Client: The target is a secreted protein: MKLLSSILISCALFSGIAQASSSQAWNEQRQQMLKACLTASQFKNAHARGKPAEFDDQAGMSALLIEGVYPQKHMQQRTGTELCLYDRQHQRAFVSEWSPEAK

The starting binder is a nanobody, numbered sequentially: QVQLVESGGGLVQAGGSLRLSCAASGYTSGILFTGWYRQAPGKERELVAGISRSGSKTYYADSVKGRFTISRDNAKNTVYLQMNSLKPEDTAVYYCAAVGELDDLELYWGQGTQVTVSS

Modelled complex:
């Protein structure tokens, strides 16, 4: 009556390992994107702003805003924002300056 | 809100060249990135080249580096892909894509243009 239930309980405990591995892989992918984006950024003290955004599945691309300080002396420590685009297929980041239009 | 129209595709022999054009219209002032994707039958869509808003930064996939050149003409709101030394494996539908800032970040696609490289 109760002896058969003990064997089934042991099998169920292994299911949690698969979930932990999936969560770890997701965190590693996000860390890789952040590292690539910060490396591609021109800014001093570069940091992410907000959470990554995903485009549709066919793009294979994530977006992340990066903020920091322009390194050039003539910018007089002005802060700026960049759009980082991360190509997941090739594991490469590409930044484009997010310049607010004056108008 | 942004419309992208590709042109310049066609049939070409291996070793040949083609120039693709991506003309943008609509709310083009919000475009932050323009790129070229390609998709061969049965394969995933691949980003092969990209260019920043200012044109100061470019991206190339390793498979096309040194053969493909992306450029832009700001006066015409057009981005070009010059494809030299074409190979049969470059055969694909080529899609122009743009990332725009309209409320949220959005990705816009063109309808695609076929490039066929014969051996």
């Amino acid at each position: 009556m109760k002896l058969l239930s003990s064997i089934l309980i042991s099998c169920a405990l292994f299911s949690g390992i698969a979930q932990a591995s999936s969560s770890q892989a997701w965190n590693e992918q996000r860390q890789q994107m952040l590292k690539a984006c910060l490396t591609a950024s021109q800014f001093k003290n570069a940091h992410a702003r907000g959470k990554p955004a995903e485009f549709d599945d066919q793009a294979g691309m994530s977006a992340l805003l990066i903020e920091g300080v322009y390194p050039q002396k003539h910018m007089q420590q002005r802060t700026g924002t960049e759009l980082c685009l991360y190509d997941r297929q090739h594991q490469r980041a590409f930044v484009s300056e997010w310049s607010p239009e004056a108008k | 809100q942004v419309q992208l129209v590709e042109s310049g595709g066609g049939l070409v022999q291996a070793g040949g060249s083609l120039r693709l054009s991506c003309a943008a219209s609509g709310y083009t002032s919000g475009i932050l990135f323009t790129g070229w994707y390609r998709q061969a039958p049965g394969k995933e869509r691949e980003l092969v080249a990209g260019i920043s808003r200012s044109g100061s930064k470019t991206y190339y996939a390793d498979s096309v580096k040194g053969r493909f050149t992306i450029s832009r003409d700001n006066a015409k709101n057009t981005v070009y892909l010059q494809m030299n030394s074409l190979k049969p494996e470059d055969t694909a539908v080529y899609y122009c894509a743009a990332v725009g800032e309209l409320d949220d970040l959005e990705l816009y696609w063109g309808q695609g243009t076929q490039v066929t490289v014969s051996s």

Consultant: All structures and binding outcomes here are computed predictions, not measurements.

Client: Does giving the binder valine in place of Ser29, asparagine in place of Thr34, tryptophan in place of Arg53 and glycine in place of Glu106 reduce affinity?

Consultant: Yes, predicted affinity falls sharply, and no reliable pose emerges. Of these, only Arg53 has a firm contact, a backbone hydrogen bond to target Ser96, so the cause is unclear. The starting design remains our template, the best so far.

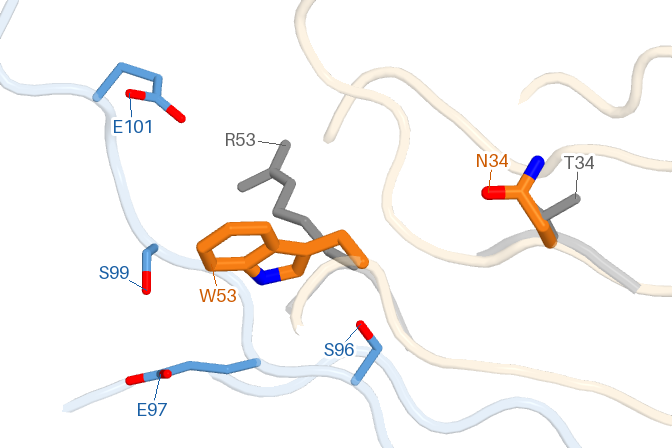
Tryptophan at 53 and asparagine at 34, overlaid on the template's pose near target Ser96, with old side chains gray, new ones orange and target residues blue. Here and below, any dashes link polar atoms that lie close in one sampled model; some don't hold up in repeat predictions, and the text doesn't count them.

Client: Rate valine in place of Leu32, isoleucine in place of Val99 and phenylalanine in place of Leu105 for affinity.

Consultant: Positive, by prediction, and this becomes the template. In CDR3, Phe105 keeps leucine's contacts with target Phe55, Leu83 and Trp98 and adds Leu65, plausibly filling that hydrophobic patch better. Ile99 still meets target Phe55 and Leu85, while Val32 lets go of Trp98. CDR2 also gains hydrogen bonds to target Glu97, so no single replacement earns the credit.

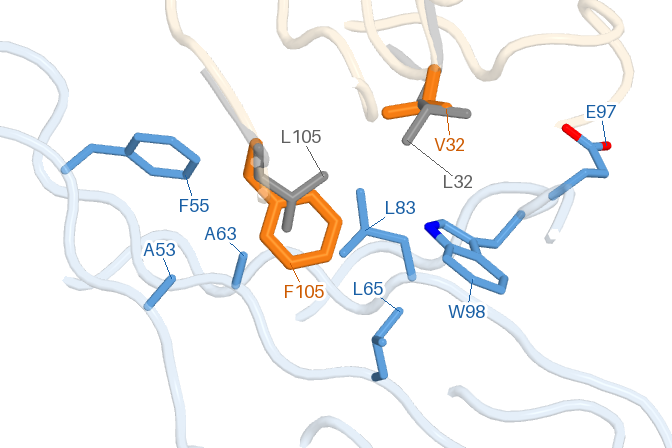
Phenylalanine at 105 and valine at 32, with target Phe55, Leu65, Leu83 and Trp98.

Client: Gain, loss or no change from tyrosine in place of Phe33, phenylalanine in place of Lys57, arginine in place of Tyr59 and phenylalanine in place of Leu107?

Consultant: A large predicted loss, with no dependable pose. In the template, Phe33 rests on target Met61, Leu85 and Phe94, and Tyr59 hydrogen-bonds to target Asp87 and His90. Lys57 and Leu107 also make contact, so several supports change together.

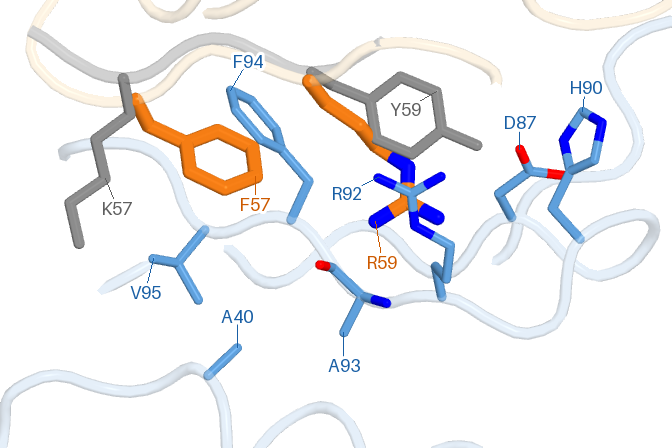
Arginine at 59 and phenylalanine at 57, overlaid on the template's pose near target Asp87, Arg92 and Phe94.

Client: Imagine alanine in place of Tyr27, isoleucine in place of Ser54, serine in place of Tyr59 and threonine in place of Glu101. How does affinity compare?

Consultant: Much lower, as modelled. Ser59 still touches target Arg92 and Phe94 but seems too short to bond with Asp87 and His90. Ile54 and Thr101 also drop hydrogen bonds, to target Glu97 and Ser99 respectively.

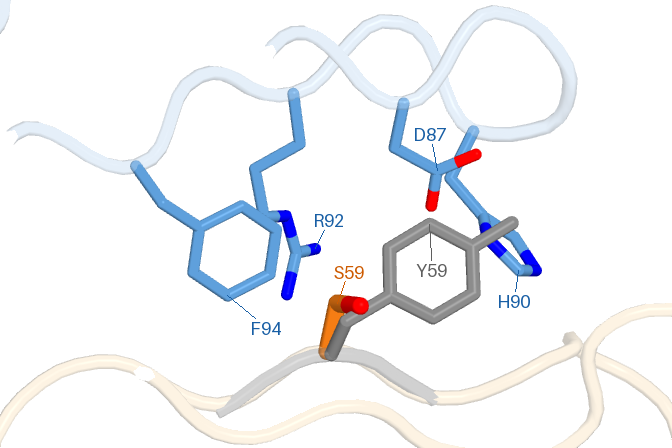
Serine at 59, with the template overlaid on the new pose, near target Asp87, His90, Arg92 and Phe94.

Client: Does leucine in place of Val32, leucine in place of Arg53, glutamate in place of Tyr59 and tryptophan in place of Phe105 reduce affinity?

Consultant: Yes, predicted affinity drops steeply, and placement becomes uncertain. Glutamate could repel target Asp87, and tryptophan may overfill the space Phe105 occupies.

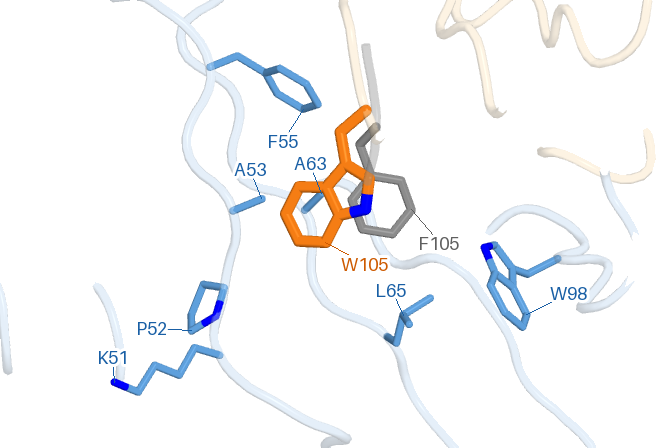
Tryptophan at 105, overlaid on the template's pose near target Phe55, Leu65 and Trp98.

Client: How do you rate lysine in place of Phe33, tryptophan in place of Lys57 and glutamine in place of Leu102?

Consultant: Strongly negative, most likely, as the model finds no convincing complex. Lysine would put a charge against the nonpolar surface Phe33 covers, and tryptophan is far bulkier than Lys57, which lies along target Phe94 and Val95.

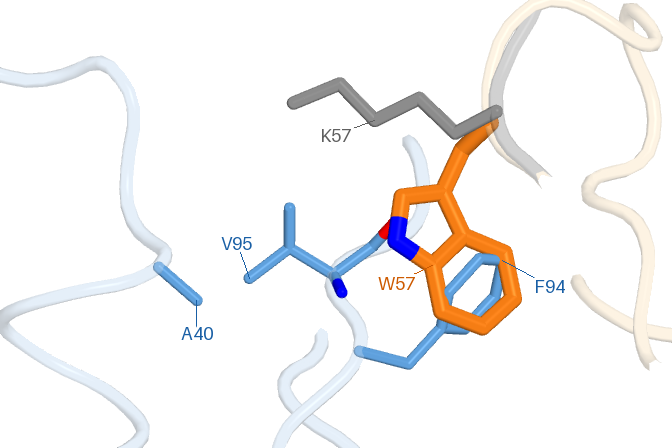
Tryptophan at 57, overlaid on the template's pose near target Ala40, Phe94 and Val95.

Client: Gain or loss from asparagine in place of Ser52, isoleucine in place of Ser54 and serine in place of Ile99?

Consultant: A heavy computed loss, without a settled pose. Small, polar serine probably cannot cover target Phe55 and Leu85 as Ile99 does. Ser52's fit against target Phe94 and Ser54's bonding to target Glu97 may suffer too.

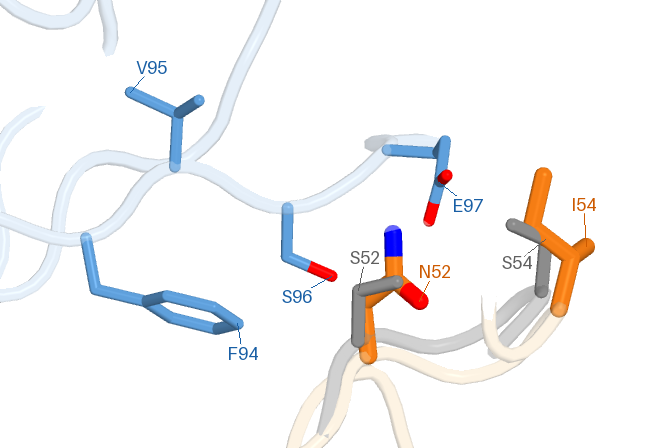
Asparagine at 52 and isoleucine at 54, overlaid on the template's pose near target Phe94, Ser96 and Glu97.

Client: Picture proline in place of Val32, alanine in place of Ser52, tryptophan in place of Tyr59 and tyrosine in place of Leu107. How does that compare?

Consultant: Expected affinity is far lower, and the pose is unreliable. Proline lacks a backbone amide hydrogen, which could disrupt the bond between position 32 and target Ser96. Tryptophan is aromatic but lacks Tyr59's hydroxyl.

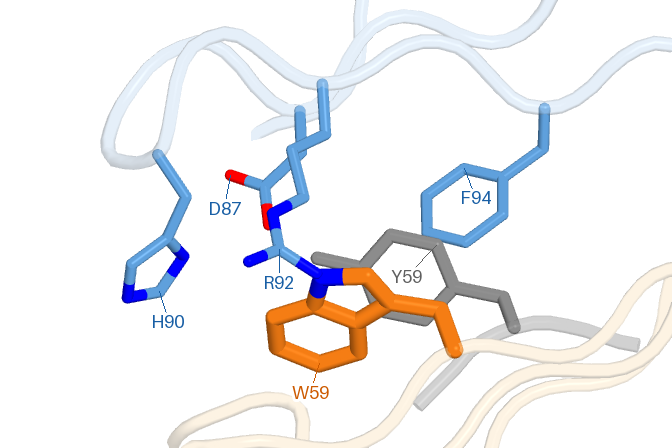
Tryptophan at 59, with target Asp87, His90, Arg92 and Phe94.

Client: Does serine in place of Tyr27 with tyrosine in place of Thr58 reduce affinity?

Consultant: No, predicted affinity seems steady, and the template stays. Both positions are peripheral: Ser27 gives up only a faint touch on target Ala102 and Lys103, and Tyr58 grazes target Phe94 just as threonine does.

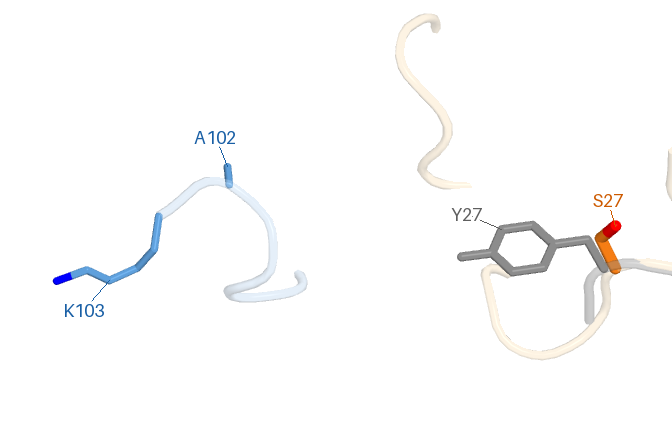
Serine at 27, with target Ala102 and Lys103.

Client: Rate tyrosine in place of Val32, methionine in place of Phe33, arginine in place of Tyr59 and isoleucine in place of Phe105.

Consultant: Very negative in the prediction, with no trustworthy pose. Three well-packed aromatic rings disappear together, and arginine would bring positive charge close to target Arg92. Any of these could contribute.

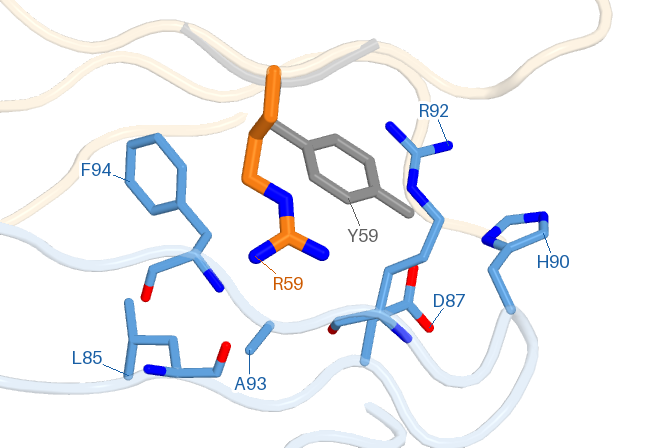
Arginine at 59, overlaid on the template's pose near target Asp87, His90 and Arg92.

Client: Gain, loss or no change from serine in place of Arg53, alanine in place of Ser54 and proline in place of Tyr59?

Consultant: A large modelled loss. Pro59 retains only target Phe94 and has no hydroxyl to offer Asp87 or His90. Positions 53 and 54 release target Ser96 and Glu97, and binder Phe33 slips off target Met61.

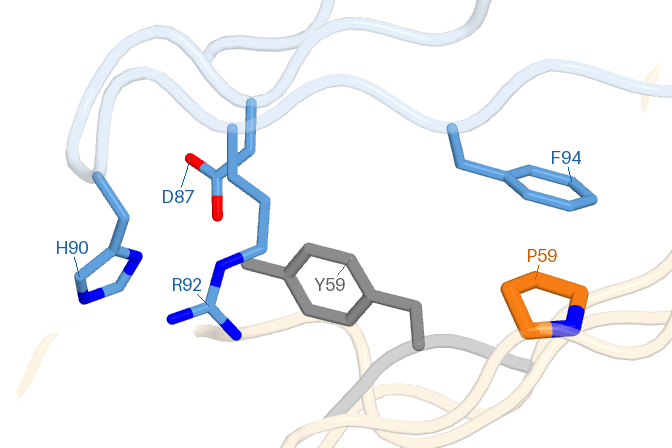
Proline at 59, with target Asp87, His90, Arg92 and Phe94.

Client: Suppose we put tyrosine in place of Arg53, valine in place of Lys57, tyrosine in place of Thr58 and valine in place of Leu107?

Consultant: Predicted affinity is far below the template's, with no clear docking. Tyr58 is tolerated in an earlier candidate, so suspicion falls elsewhere. The shorter valines may fail to reach target Phe94 from position 57 and Phe55 from 107.

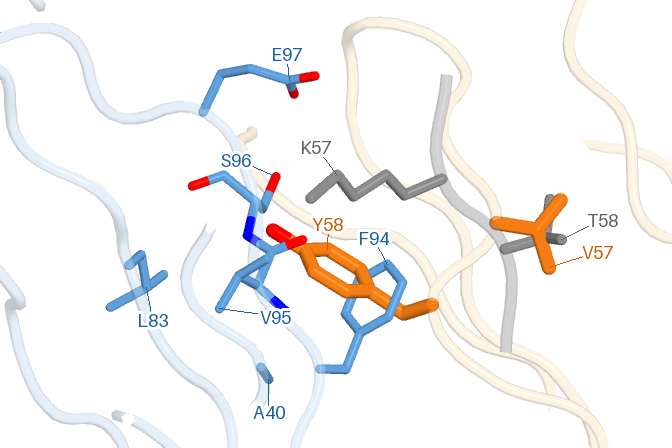
Tyrosine at 58 and valine at 57, overlaid on the template's pose near target Phe94 and Val95.

Client: Does glycine in place of Arg53 with histidine in place of Glu101 reduce affinity?

Consultant: No, predicted affinity rises, making this the template. His101 lies against target Trp98, as glutamate does, and its ring may suit that neighbor better. Binder Trp109 regains a hydrogen bond to target Asp56, but backbone bonds to target Ser96 and Glu97 vanish. The contacts only partly explain the gain.

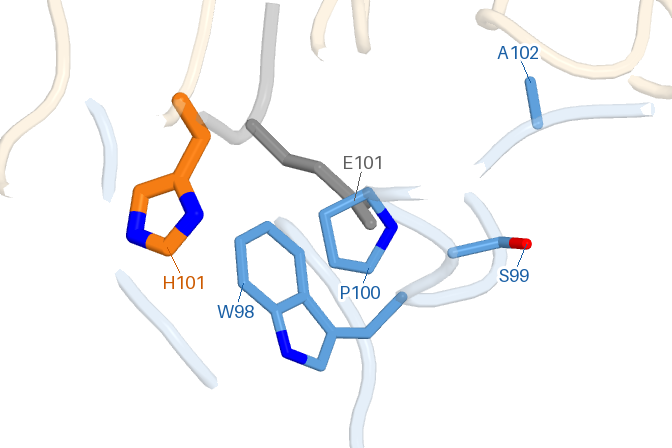
Histidine at 101, with target Trp98, Ser99 and Pro100.

Client: Rate leucine in place of Ile31 with isoleucine in place of Phe105.

Consultant: Negative, the model suggests, so the template stands. Phe105 now spans target Ala53, Phe55, Ala63, Leu83 and Trp98, whereas isoleucine keeps only Phe55 and Trp98. Position 31 has no stable contact either way, so the missing ring is the likelier cause.

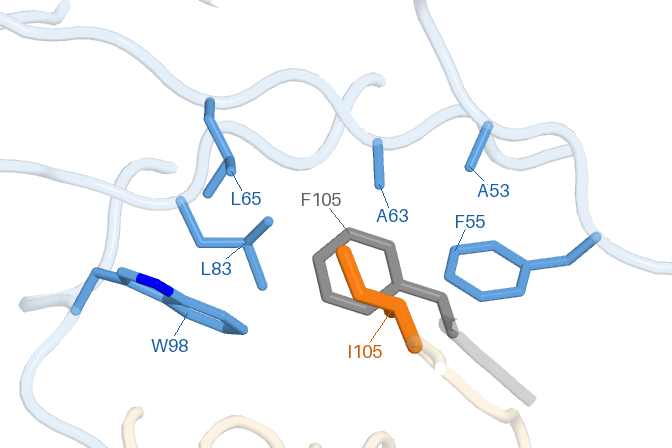
Isoleucine at 105, with target Ala53, Phe55, Ala63, Leu83 and Trp98.

Client: Gain or loss from threonine in place of Ser52, tyrosine in place of Thr58, tyrosine in place of His101 and proline in place of Leu107?

Consultant: A major predicted loss, leaving the pose undetermined. Proline could distort CDR3 where Leu107 meets target Phe55. The larger residues at 52 and 101 might also crowd target Phe94 and Trp98.

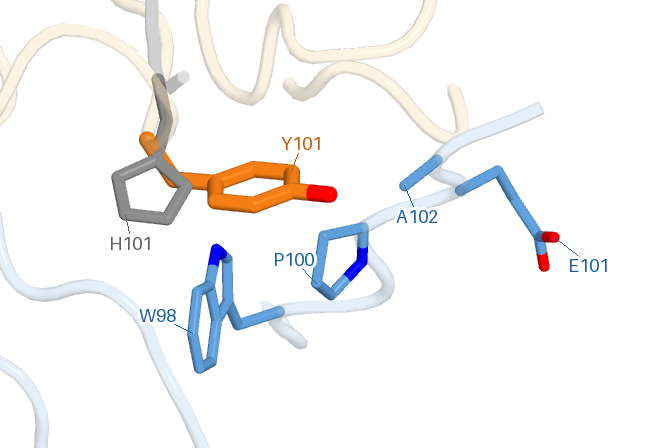
Tyrosine at 101, overlaid on the template's pose near target Trp98 and Pro100.

Client: Imagine phenylalanine in place of Ser29, serine in place of Gly30, methionine in place of Thr34 and glycine in place of Asp104. How does affinity compare?

Consultant: Higher, by prediction, and this becomes the template. The contacts do not explain it: Ser30 just brushes target Pro100, and the other three make no lasting contact. An effect on loop shape is possible.

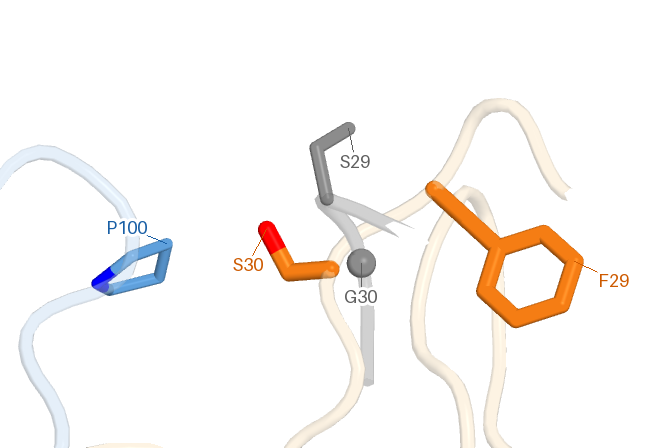
Serine at 30 and phenylalanine at 29, with target Pro100.

Client: Does serine in place of Val32, threonine in place of Ile51, phenylalanine in place of Ser52 and serine in place of Thr58 reduce affinity?

Consultant: Yes, computed affinity decreases. Phe52 reaches broadly across target Leu83, Leu85 and Phe94 through Ser96, yet binder Phe33 loses target Met61, perhaps through crowding. Ser32 trades valine's packing on target Leu83 and Trp98 for a hydrogen bond to Trp98. New contacts need not outweigh those they displace.

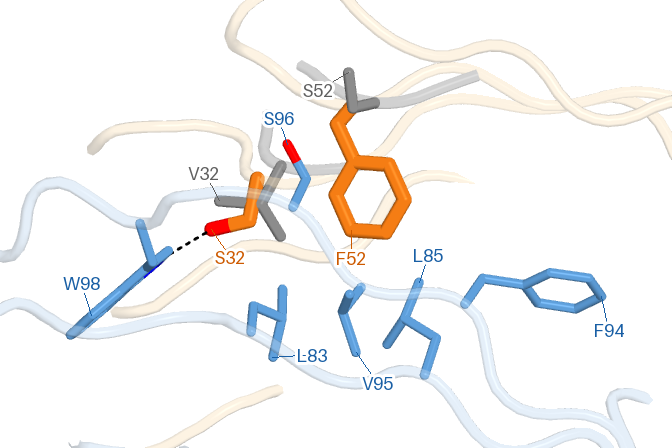
Phenylalanine at 52 and serine at 32, with target Leu83, Leu85, Phe94 and Trp98.

Client: Which design is best overall?

Consultant: The current template, predicted to bind far better than the start. It carries Phe29, Ser30, Val32, Met34, Gly53, Ile99, His101, Gly104 and Phe105: QVQLVESGGGLVQAGGSLRLSCAASGYTFSIVFMGWYRQAPGKERELVAGISGSGSKTYYADSVKGRFTISRDNAKNTVYLQMNSLKPEDTAVYYCAAIGHLDGFELYWGQGTQVTVSS

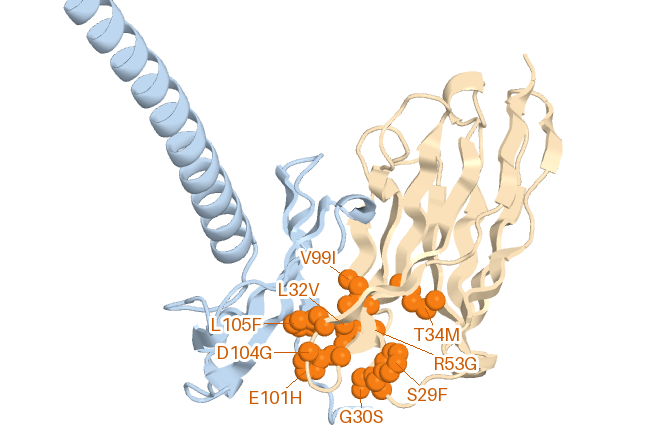
The final complex, with target pale blue, binder pale orange and side chains that differ from the start as orange spheres.

Client: What does this target want from a binder?

Consultant: The predictions favor hydrophobic cover over target Phe55, Leu83, Leu85, Phe94 and Trp98. The binder supplies rings at Phe33 and Phe105, aliphatic side chains at Val32, Ile99 and Leu107, and His101 beside target Trp98.

They also favor keeping Tyr59, whose ring packs while its hydroxyl can bond to target Asp87 and His90. Every candidate replacing it fares far worse, though none changes it alone. The untouched framework adds hydrogen bonds from Tyr37, Arg45, Glu46 and Trp109, plus a salt bridge from Asp62 to target Arg92.

Positions 27 and 58 look tolerant. The predictions lean toward keeping Ser52 and Lys57, and toward avoiding prolines at contact positions, a smaller side chain at 105, and polar or charged residues against the hydrophobic patch.